The target is the zinc-dependent sulfurtransferase SufU.

Target sequence: MDDLYRELILDHYQHPHHHGEIPEADITYEDSNPLCGDKIRFDIKVKNGIVEDVRFNGKGCAISQASASMLSDELVGKSLDEIKKLDKQFILDMLGIPLGPTRIKCALLPLKVVKAGAYGITTWPDEEDED

Starting minibinder sequence: SSPERRMAEKVGAKALALARDPHEPPAFRREARRLHEALERLLAAGRFDPEEGFRLIKETAALARLSRDPSDRFFGEFFERRARELEREYLARR

Structure prediction before any mutation:
């Protein structure tokens, strides 16, 4: 099982899915993580409340880049309400490999960007666990 | 840009991430910073030196394999393998 997730992460890192820009995107947002120097932008096209297309770009560590690519696949076809419900555990399960504490922030940055762009929620997804 | 240069950019990002991880010992972080700065100088040079690139990539990969973070160790193994592949391809083109 770990080998399957490792292969998926390497594929997404080497051959990013949905890399690029959407010039007429409905949602565009960019943010950074100073702990690893990551900077990620998402462009999202929405039709009838459903994500029709997603592109991301930026630079950063391998975990943040793989996370952005894998998240892009997951977003297509979701409603904006479904995106609001995505959380830290979703990202960790999506990646499927062990992460140290600093790399968890790298993994979460793409979701942070998407939620901020879609709903203005600017807190880190792991801060949502304080309840 | 060349595959070698693109890999050096990616590995430079990893070196910076290693240097900034407060969970690593200071000696580890100092070495990661040295490698990051060396990669930045290589990338800023007017002409990219692929042999220096391969050397720095391999050194950074070796450091990543010593990380306390299992994902850093995983990517260290990948970068080491990829550097050897790219080096063979480069030498075949010379």
């Amino acid at each position: 099982m770990d080998d399957l997730y490792r292969e998926l992460i390497l594929d997404h890192y080497q051959h990013p899915h949905h890399h690029g820009e959407i010039p007429e995107a409905d949602i565009t947002y960019e943010d950074s993580n100073p702990l690893c120097g990551d900077k990620i932008r998402f462009d999202i096209k929405v039709k009838n409340g459903i994500v029709e297309d997603v592109r991301f770009n930026g630079k950063g560590c391998a975990i943040s880049q793989a996370s952005a690519s894998m998240l892009s696949d997951e977003l297509v076809g979701k409603s904006l309400d479904e995106i609001k419900k995505l959380d830290k555990q979703f990202i960790l399960d999506m990646l499927g490999i062990p992460l140290g504490p600093t790399r968890i922030k790298c993994a979460l940055l793409p979701l942070k960007v998407v939620k901020a762009g879609a709903y203005g929620i600017t807190t880190w997804p792991d801060e949502e666990d304080e309840d | 840009s060349s595959p070698e240069r693109r890999m050096a950019e990616k590995v430079g990002a990893k070196a910076l991430a290693l240097a900034r991880d407060p969970h690593e010992p200071p000696a580890f972080r100092r070495e990661a910073r040295r490698l990051h700065e060396a990669l930045e100088r290589l990338l800023a040079a007017g002409r990219f030196d692929p042999e220096e690139g391969f050397r720095l990539i391999k050194e950074t990969a070796a450091l990543a394999r010593l990380s306390r973070d299992p994902s850093d160790r995983f990517f260290g193994e990948f970068f080491e393998r990829r550097a050897r592949e790219l080096e063979r391809e480069y030498l075949a083109r010379r």

Every structure and binding effect described here was computed, and none was measured.

The first variant was p.Phe75Leu. In the binder's fourth helix, Phe75 lay against the target's Ile9, Leu10, Tyr13, Ala62 and Ile63. As a result of the substitution, predicted affinity decreased, and the starting design was kept. Leu75 reached only Ala62. Leucine is hydrophobic too, but it probably lacked the size and flat face needed to span this patch.

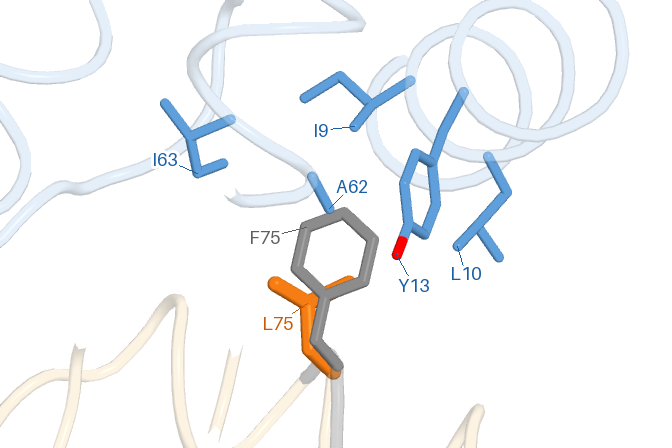
Binder p.Phe75Leu with target Ile9, Leu10, Tyr13, Ala62 and Ile63, showing the old side chain in gray, the new one in orange and target residues in blue. The close-ups each come from a single predicted structure, whose polar contacts are dashed; the text follows the consensus of the predictions, so the two can differ.

Next came p.Pro70Arg, at the start of the same helix, where the proline rested on the target's Pro98. This substitution seemed to hurt predicted binding badly and was dropped. The binder could no longer be placed reliably on the target, so there were no new contacts to interpret. Proline may have both steadied the start of the helix and offered a compact nonpolar surface, neither of which a long, charged arginine does as well.

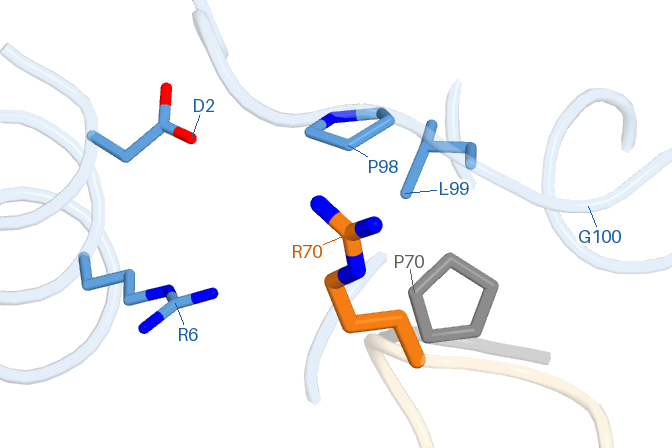
Binder p.Pro70Arg with target Asp2, Arg6, Pro98, Leu99 and Gly100.

In p.Lys14His + p.Ala83Gly, the binder's first and fourth helices both changed. Lys14 had held its positive charge near the target's Arg103, while Ala83 had no stable contact with the target. For predicted binding, the pair was highly beneficial, and it became the best design so far. His14 settled against the target's Cys61 and Ala62 and hydrogen-bonded to the Ala62 backbone, and binder Ala13 now met target Gly60. Gly83 stayed clear of the interface. Trading charge repulsion for a mostly neutral, hydrogen-bonding ring is the likeliest explanation, although the histidine was not tested alone.

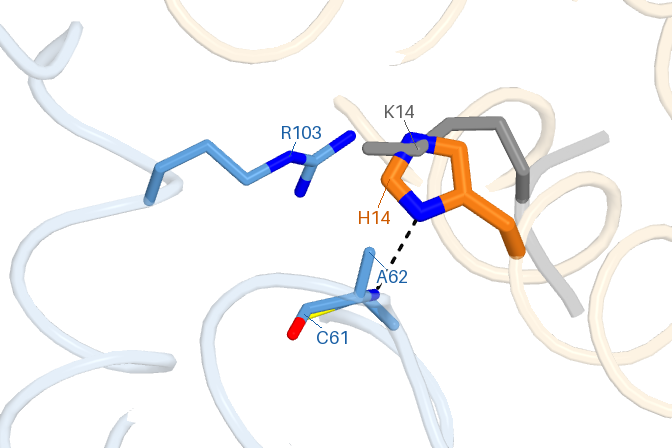
Binder p.Lys14His with target Cys61, Ala62 and Arg103.

The variant p.Ser71Thr + p.Phe74Asp altered the binder's fourth helix. Ser71 only grazed the target's Ile97, Pro98, Leu99 and Arg103, whereas Phe74 leaned on Arg6, Leu10 and Ile97. The pair was worth a look because it severely impaired predicted binding, and it was discarded. No dependable bound arrangement emerged. A carboxylate facing leucine and isoleucine would plausibly be costly, but the branched threonine may have contributed.

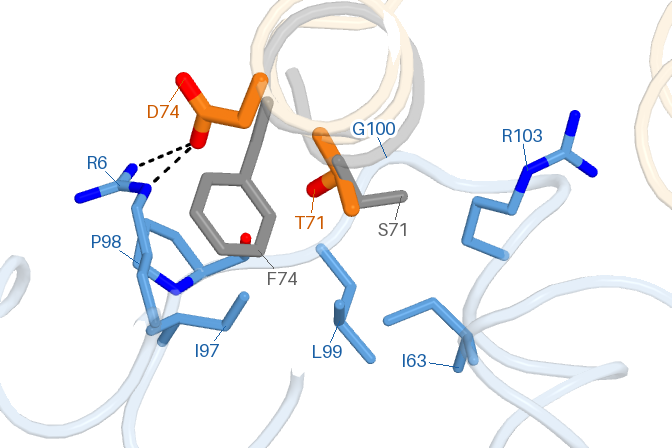
Binder p.Ser71Thr + p.Phe74Asp with target Arg6, Ile63, Ile97, Pro98, Leu99, Gly100 and Arg103.

Then came p.Ala13Val + p.Phe79Tyr. Binder Ala13, in the first helix, touched target Gly60, and binder Phe79, in the fourth, lay against target Tyr13. All told, this variant was predicted to bind more weakly and was not kept. Val13 still met Gly60, and Tyr79 exchanged the nonpolar contact with Tyr13 for a hydrogen bond. Elsewhere, the binder's His14 lost its hold on target Ala62, hydrogen bond included, and its Arg20 left target Cys36. Either substitution could have nudged the first helix out of place.

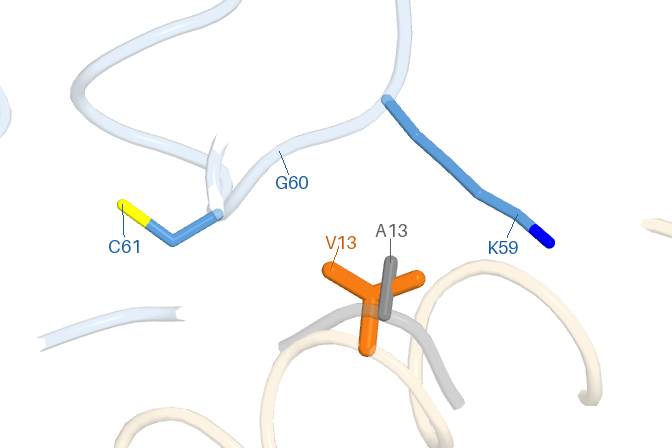
Binder p.Ala13Val with target Lys59, Gly60 and Cys61.

With p.Pro70Ile + p.Phe74Met, both positions remained nonpolar. Binder Pro70 had been touching the target's Pro98 and Leu99, and Phe74 the target's Arg6, Leu10 and Ile97. Predicted binding deteriorated, so the best design so far stood. Ile70 no longer reached Leu99 and Met74 no longer reached Leu10, although binder Glu77 gained a salt bridge to target Arg6. Shape, as well as hydrophobicity, appeared to matter along this stretch.

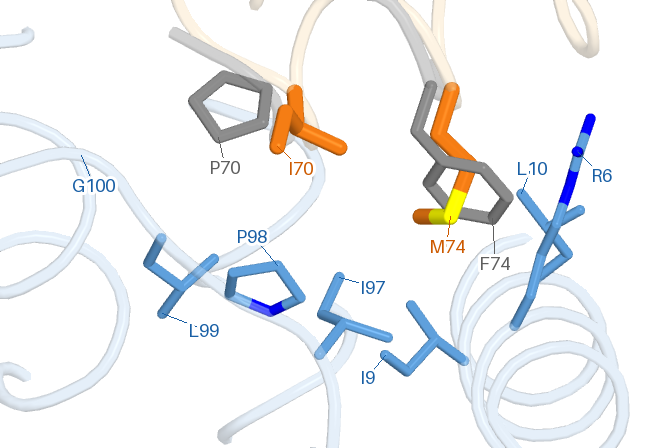
Binder p.Phe74Met + p.Pro70Ile with target Arg6, Ile9, Leu10, Ile97, Pro98, Leu99 and Gly100.

The variant p.Ala13Met + p.Asp72Gln replaced the alanine beside target Gly60 and a fourth-helix aspartate that formed a salt bridge with target Arg103. As a result, predicted affinity fell sharply, and the pair was rejected. Met13 reached Lys59 as well as Gly60, and binder Asp69 came against target Gly100, but neutral Gln72 merely touched Arg103. The binder's Lys10 and His14 lost their hydrogen bonds to the target backbone, and its Arg20 parted from target Cys36. Losing the charge pair was a plausible cause, though the methionine's share was unknown.

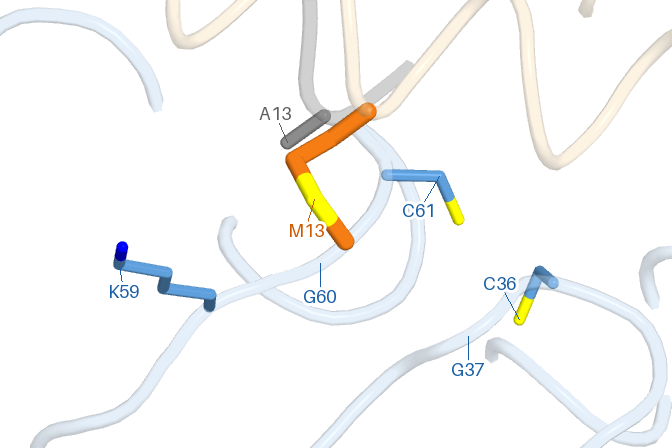
Binder p.Ala13Met with target Cys36, Gly37, Lys59, Gly60 and Cys61.

In p.His14Ile + p.Pro70Ser, the binder gave up the histidine that engaged target Cys61 and Ala62 and the proline that rested on target Pro98 and Leu99. The combination seemed to do great harm to modelled binding and went no further. Ile14, whose side chain cannot hydrogen-bond, retained only Cys61, and Ser70 scarcely reached Pro98. Binder Lys10 also lost its bond to the backbone of target Tyr13. Separate parts of the interface had thinned, so the cost was probably shared.

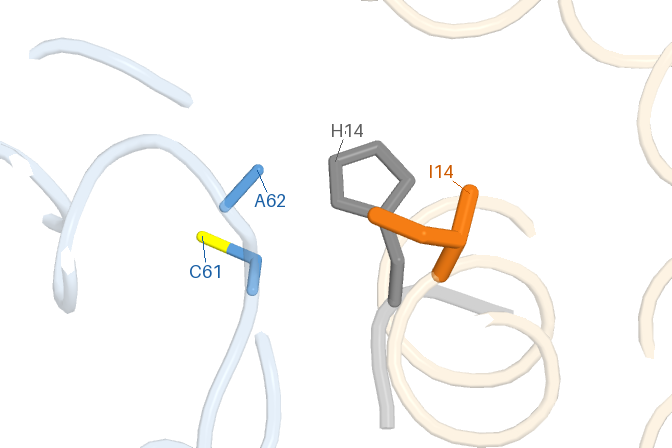
Binder p.His14Ile with target Cys61 and Ala62.

The substitutions p.Met7Phe + p.Ala27Ser fell in the binder's first and second helices, at positions with no lasting target contact. For predicted binding they were beneficial, and this variant became the best design so far. Neither new residue engaged the target, so the contacts did not explain the gain. An effect on the binder's own fold was possible, from either substitution.

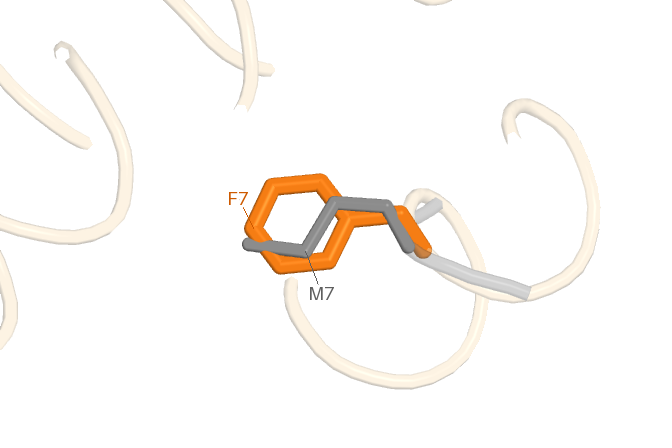
Binder p.Met7Phe, with no target residue close enough to be drawn.

Next was p.Ala17Leu + p.Asp69Glu. Binder Ala17, in the first helix, sat against target Cys36 and made a backbone hydrogen bond with Arg103. Binder Asp69, in the loop before the fourth helix, bonded to the backbone of target Gly100 and touched Arg103. This pair merited a look because it greatly impaired predicted binding, and it was set aside. Glu69 preserved the aspartate's contacts, while Leu17 touched Cys36, Cys61 and Arg103 but lost the hydrogen bond. Binder Asp21 gained a salt bridge to Arg103, yet the binder's Lys10 lost its bond to target Tyr13, Ala13 left Gly60 and His14 left Cys61. The bulkier leucine may have propped the helix away from the target, though it was not tested separately.

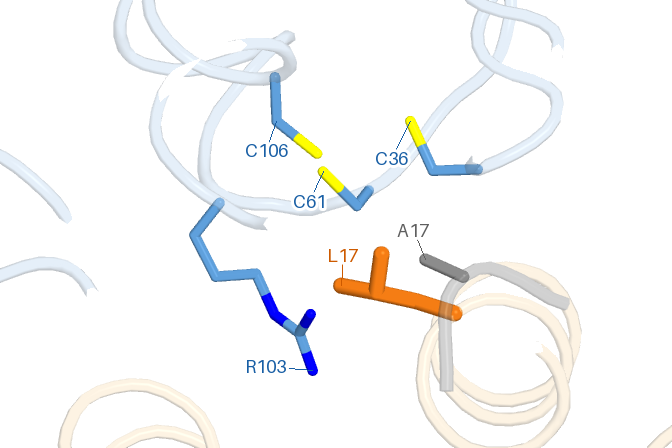
Binder p.Ala17Leu with target Cys36, Cys61, Arg103 and Cys106.

The variant p.Leu16Trp + p.Phe74Asp changed a first-helix leucine that just brushed target Cys36 and Gly37, along with the phenylalanine lying on target Arg6, Leu10 and Ile97. All told, it was predicted to bind far more weakly and was not adopted. Trp16 remained as marginal as the leucine. Asp74 formed a salt bridge with Arg6 but abandoned Leu10 and Ile97, suggesting that an exposed charge pair was poor compensation for nonpolar contact.

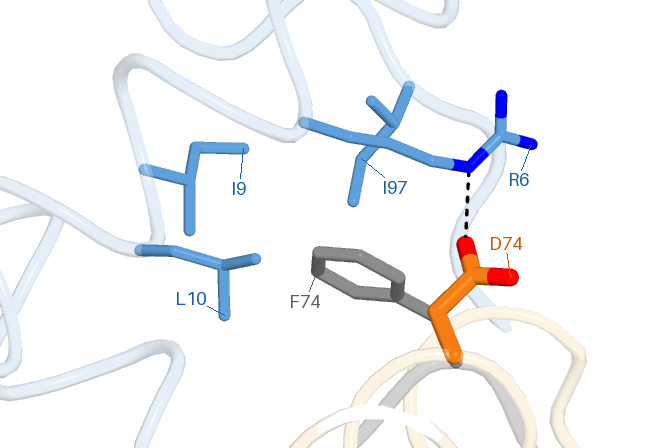
Binder p.Phe74Asp with target Arg6, Ile9, Leu10 and Ile97.

On its own, p.Ala13Glu replaced the binder alanine next to target Gly60. Predicted binding remained comparable, and the alanine was retained. Glu13 touched the target's Lys59 and Gly60 and hydrogen-bonded to the Gly60 backbone. The cost of drawing a charged group out of water may have offset these additions. Since a longer side chain fitted here, size alone could not account for the valine and methionine variants.

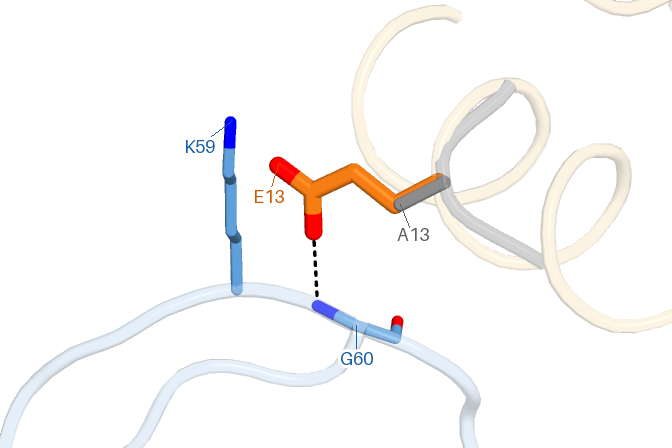
Binder p.Ala13Glu with target Lys59 and Gly60.

In p.Ala13Glu + p.Lys58Arg, the same change beside target Gly60 was joined by one at a third-helix lysine that made no regular target contact. With both in place, predicted affinity held, and neither was carried forward. Glu13 repeated its contacts with Lys59 and Gly60, and Arg58 stayed off the target. Set beside the previous variant, this suggested that the arginine made little difference.

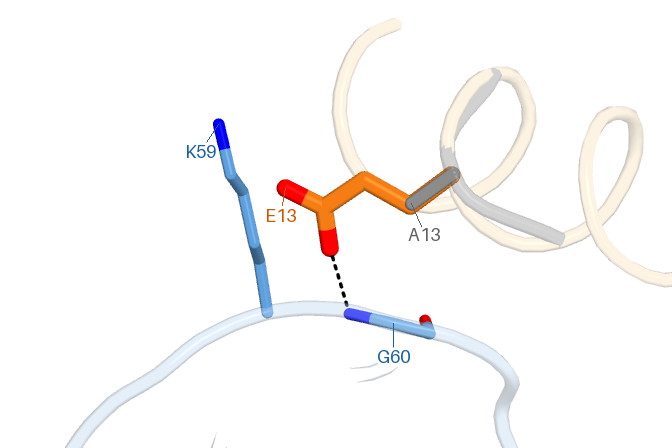
Binder p.Ala13Glu with target Lys59 and Gly60.

Both substitutions in p.Asp72Glu + p.Arg82Lys conserved charge in the binder's fourth helix. Asp72 was paired with target Arg103, and Arg82 lightly touched target Gln14. The variant seemed to hurt predicted binding severely and was dropped. Glu72 kept the salt bridge and Lys82 remained peripheral, but the binder's Ala17, Asp69 and Pro70 lost their close contacts with the target's Cys36, Arg103 and Pro98, respectively. Glutamate's extra methylene may have changed the spacing around Arg103, although a role for Lys82 could not be excluded.

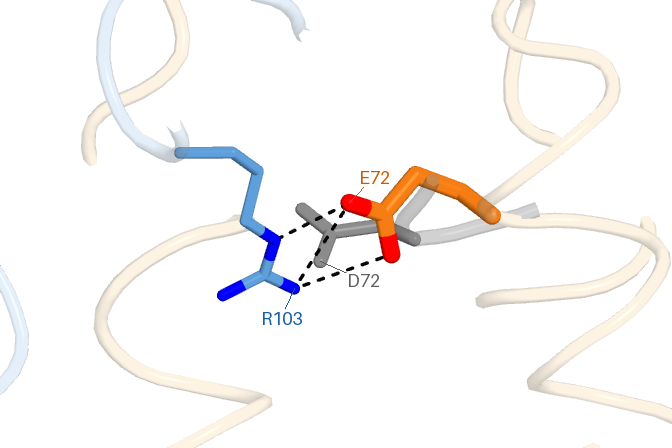
Binder p.Asp72Glu with target Arg103.

The variant p.Lys10Arg + p.Asp69Asn followed. Binder Lys10, in the first helix, lay along target Tyr13 and bonded to its backbone, while binder Asp69 engaged target Gly100 and Arg103. For predicted binding the pair was detrimental, and it was not kept. Arg10 reproduced the lysine's contacts, but Asn69 only skimmed Gly100, Pro101 and Arg103, and binder Phe74 slipped off target Ile97. This pointed tentatively to the lost carboxylate, a better hydrogen-bond acceptor than an amide and a natural neighbor for arginine.

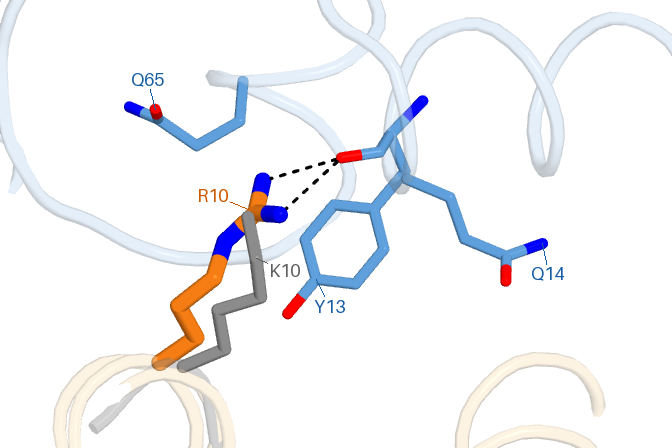
Binder p.Lys10Arg with target Tyr13, Gln14 and Gln65.

In p.Lys10Ala + p.Asp21Glu, the lysine on target Tyr13 changed together with a binder loop aspartate that touched and hydrogen-bonded to target Thr102. The variant deserved a look because it impaired predicted binding, and it too was set aside. Glu21 kept Thr102 and added a salt bridge to target Arg103, and binder Phe74 gained target Ile9, but Ala10 hardly reached Tyr13. Losing the lysine's long chain and hydrogen bond probably outweighed those gains.

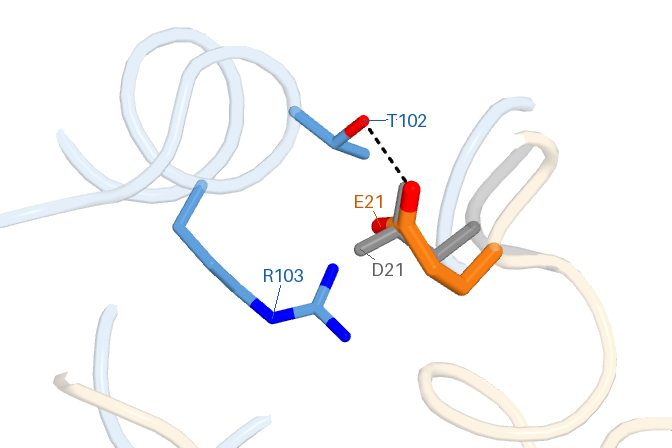
Binder p.Asp21Glu with target Thr102 and Arg103.

Then came p.Val11Ser + p.Phe74Asp. Binder Val11, in the first helix, grazed target Tyr13, and Phe74 covered target Arg6, Leu10 and Ile97. All told, this variant was expected to bind much more weakly and was rejected. Ser11 made no lasting contact, and Asp74 again engaged only Arg6. Binder Ala13 left target Gly60, and binder His14 lost both target Cys61 and its bond to Ala62. Asp74 had now accompanied a large predicted loss with three different partners, making it the likely common cause.

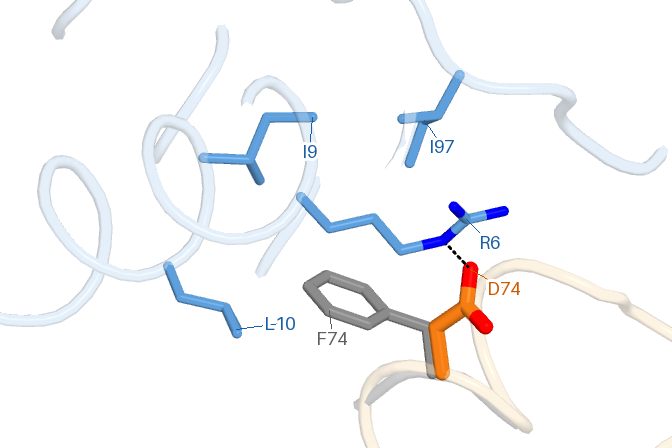
Binder p.Phe74Asp with target Arg6, Ile9, Leu10 and Ile97.

The substitution p.Leu66Arg changed a residue in the binder's third helix that had no consistent contact with the target. Predicted binding improved, and the arginine was carried forward. Arg66 did not engage the target either, leaving the gain unexplained by contacts.

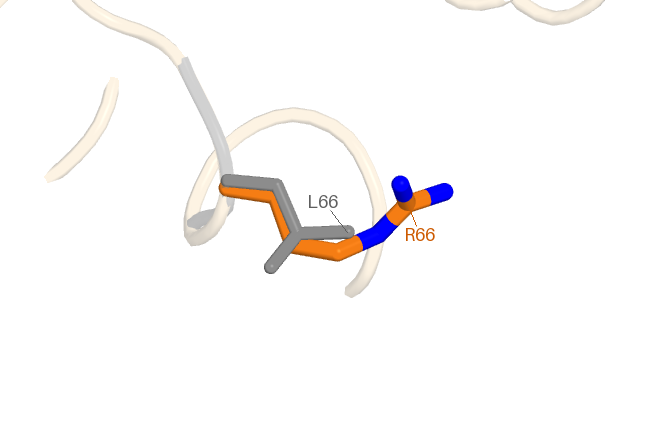
Binder p.Leu66Arg, with no target residue close enough to be drawn.

This was the best design overall, carrying p.Met7Phe + p.Lys14His + p.Ala27Ser + p.Leu66Arg + p.Ala83Gly. It was predicted to bind far better than the starting design, with a confidently modelled interface.

Final sequence: SSPERRFAEKVGAHALALARDPHEPPSFRREARRLHEALERLLAAGRFDPEEGFRLIKETAALARRSRDPSDRFFGEFFERRGRELEREYLARR

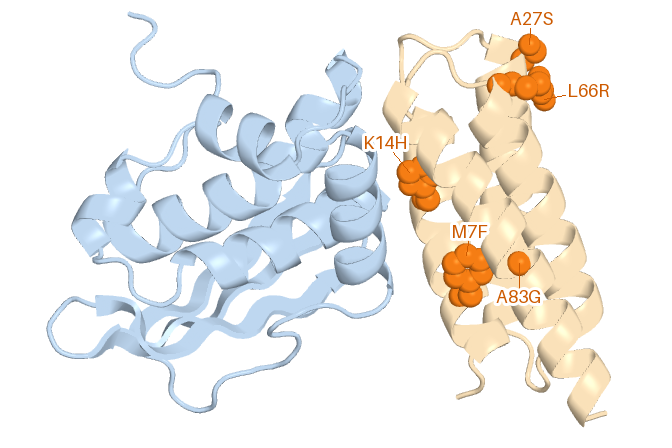
The final complex, with the target in pale blue, the binder in pale orange and side chains that differ from the start as orange spheres.

Taken together, the predictions favored an aromatic face on the binder's fourth helix. Phe74, Phe75, Phe78 and Phe79 covered the target surface around Ile9, Leu10, Tyr13, Ile63 and Ile97, with binder Pro70 against target Pro98 nearby. They also favored short acidic side chains at binder positions 69 and 72, beside target Gly100 and Arg103. Along the first helix, the preferred residues were a long, hydrogen-bonding side chain at 10 for target Tyr13, histidine at 14 for Cys61 and Ala62, and a small alanine at 17 beside Cys36. Binder Arg20, Asp21 and His23 completed the interface at target Pro34 to Cys36, Thr102 and Pro101.

The predictions argued against a positive charge facing target Arg103, smaller or charged replacements for binder Phe74 and Phe75, loss of Pro70, bulk at 17, and lengthening or neutralizing the aspartates at 69 and 72. Most of these lessons came from paired substitutions, and only those for Phe75 and Pro70 rested on single ones. Changes away from the interface sometimes helped for reasons the contacts did not reveal, while new salt bridges did not rescue variants that had lost existing contacts.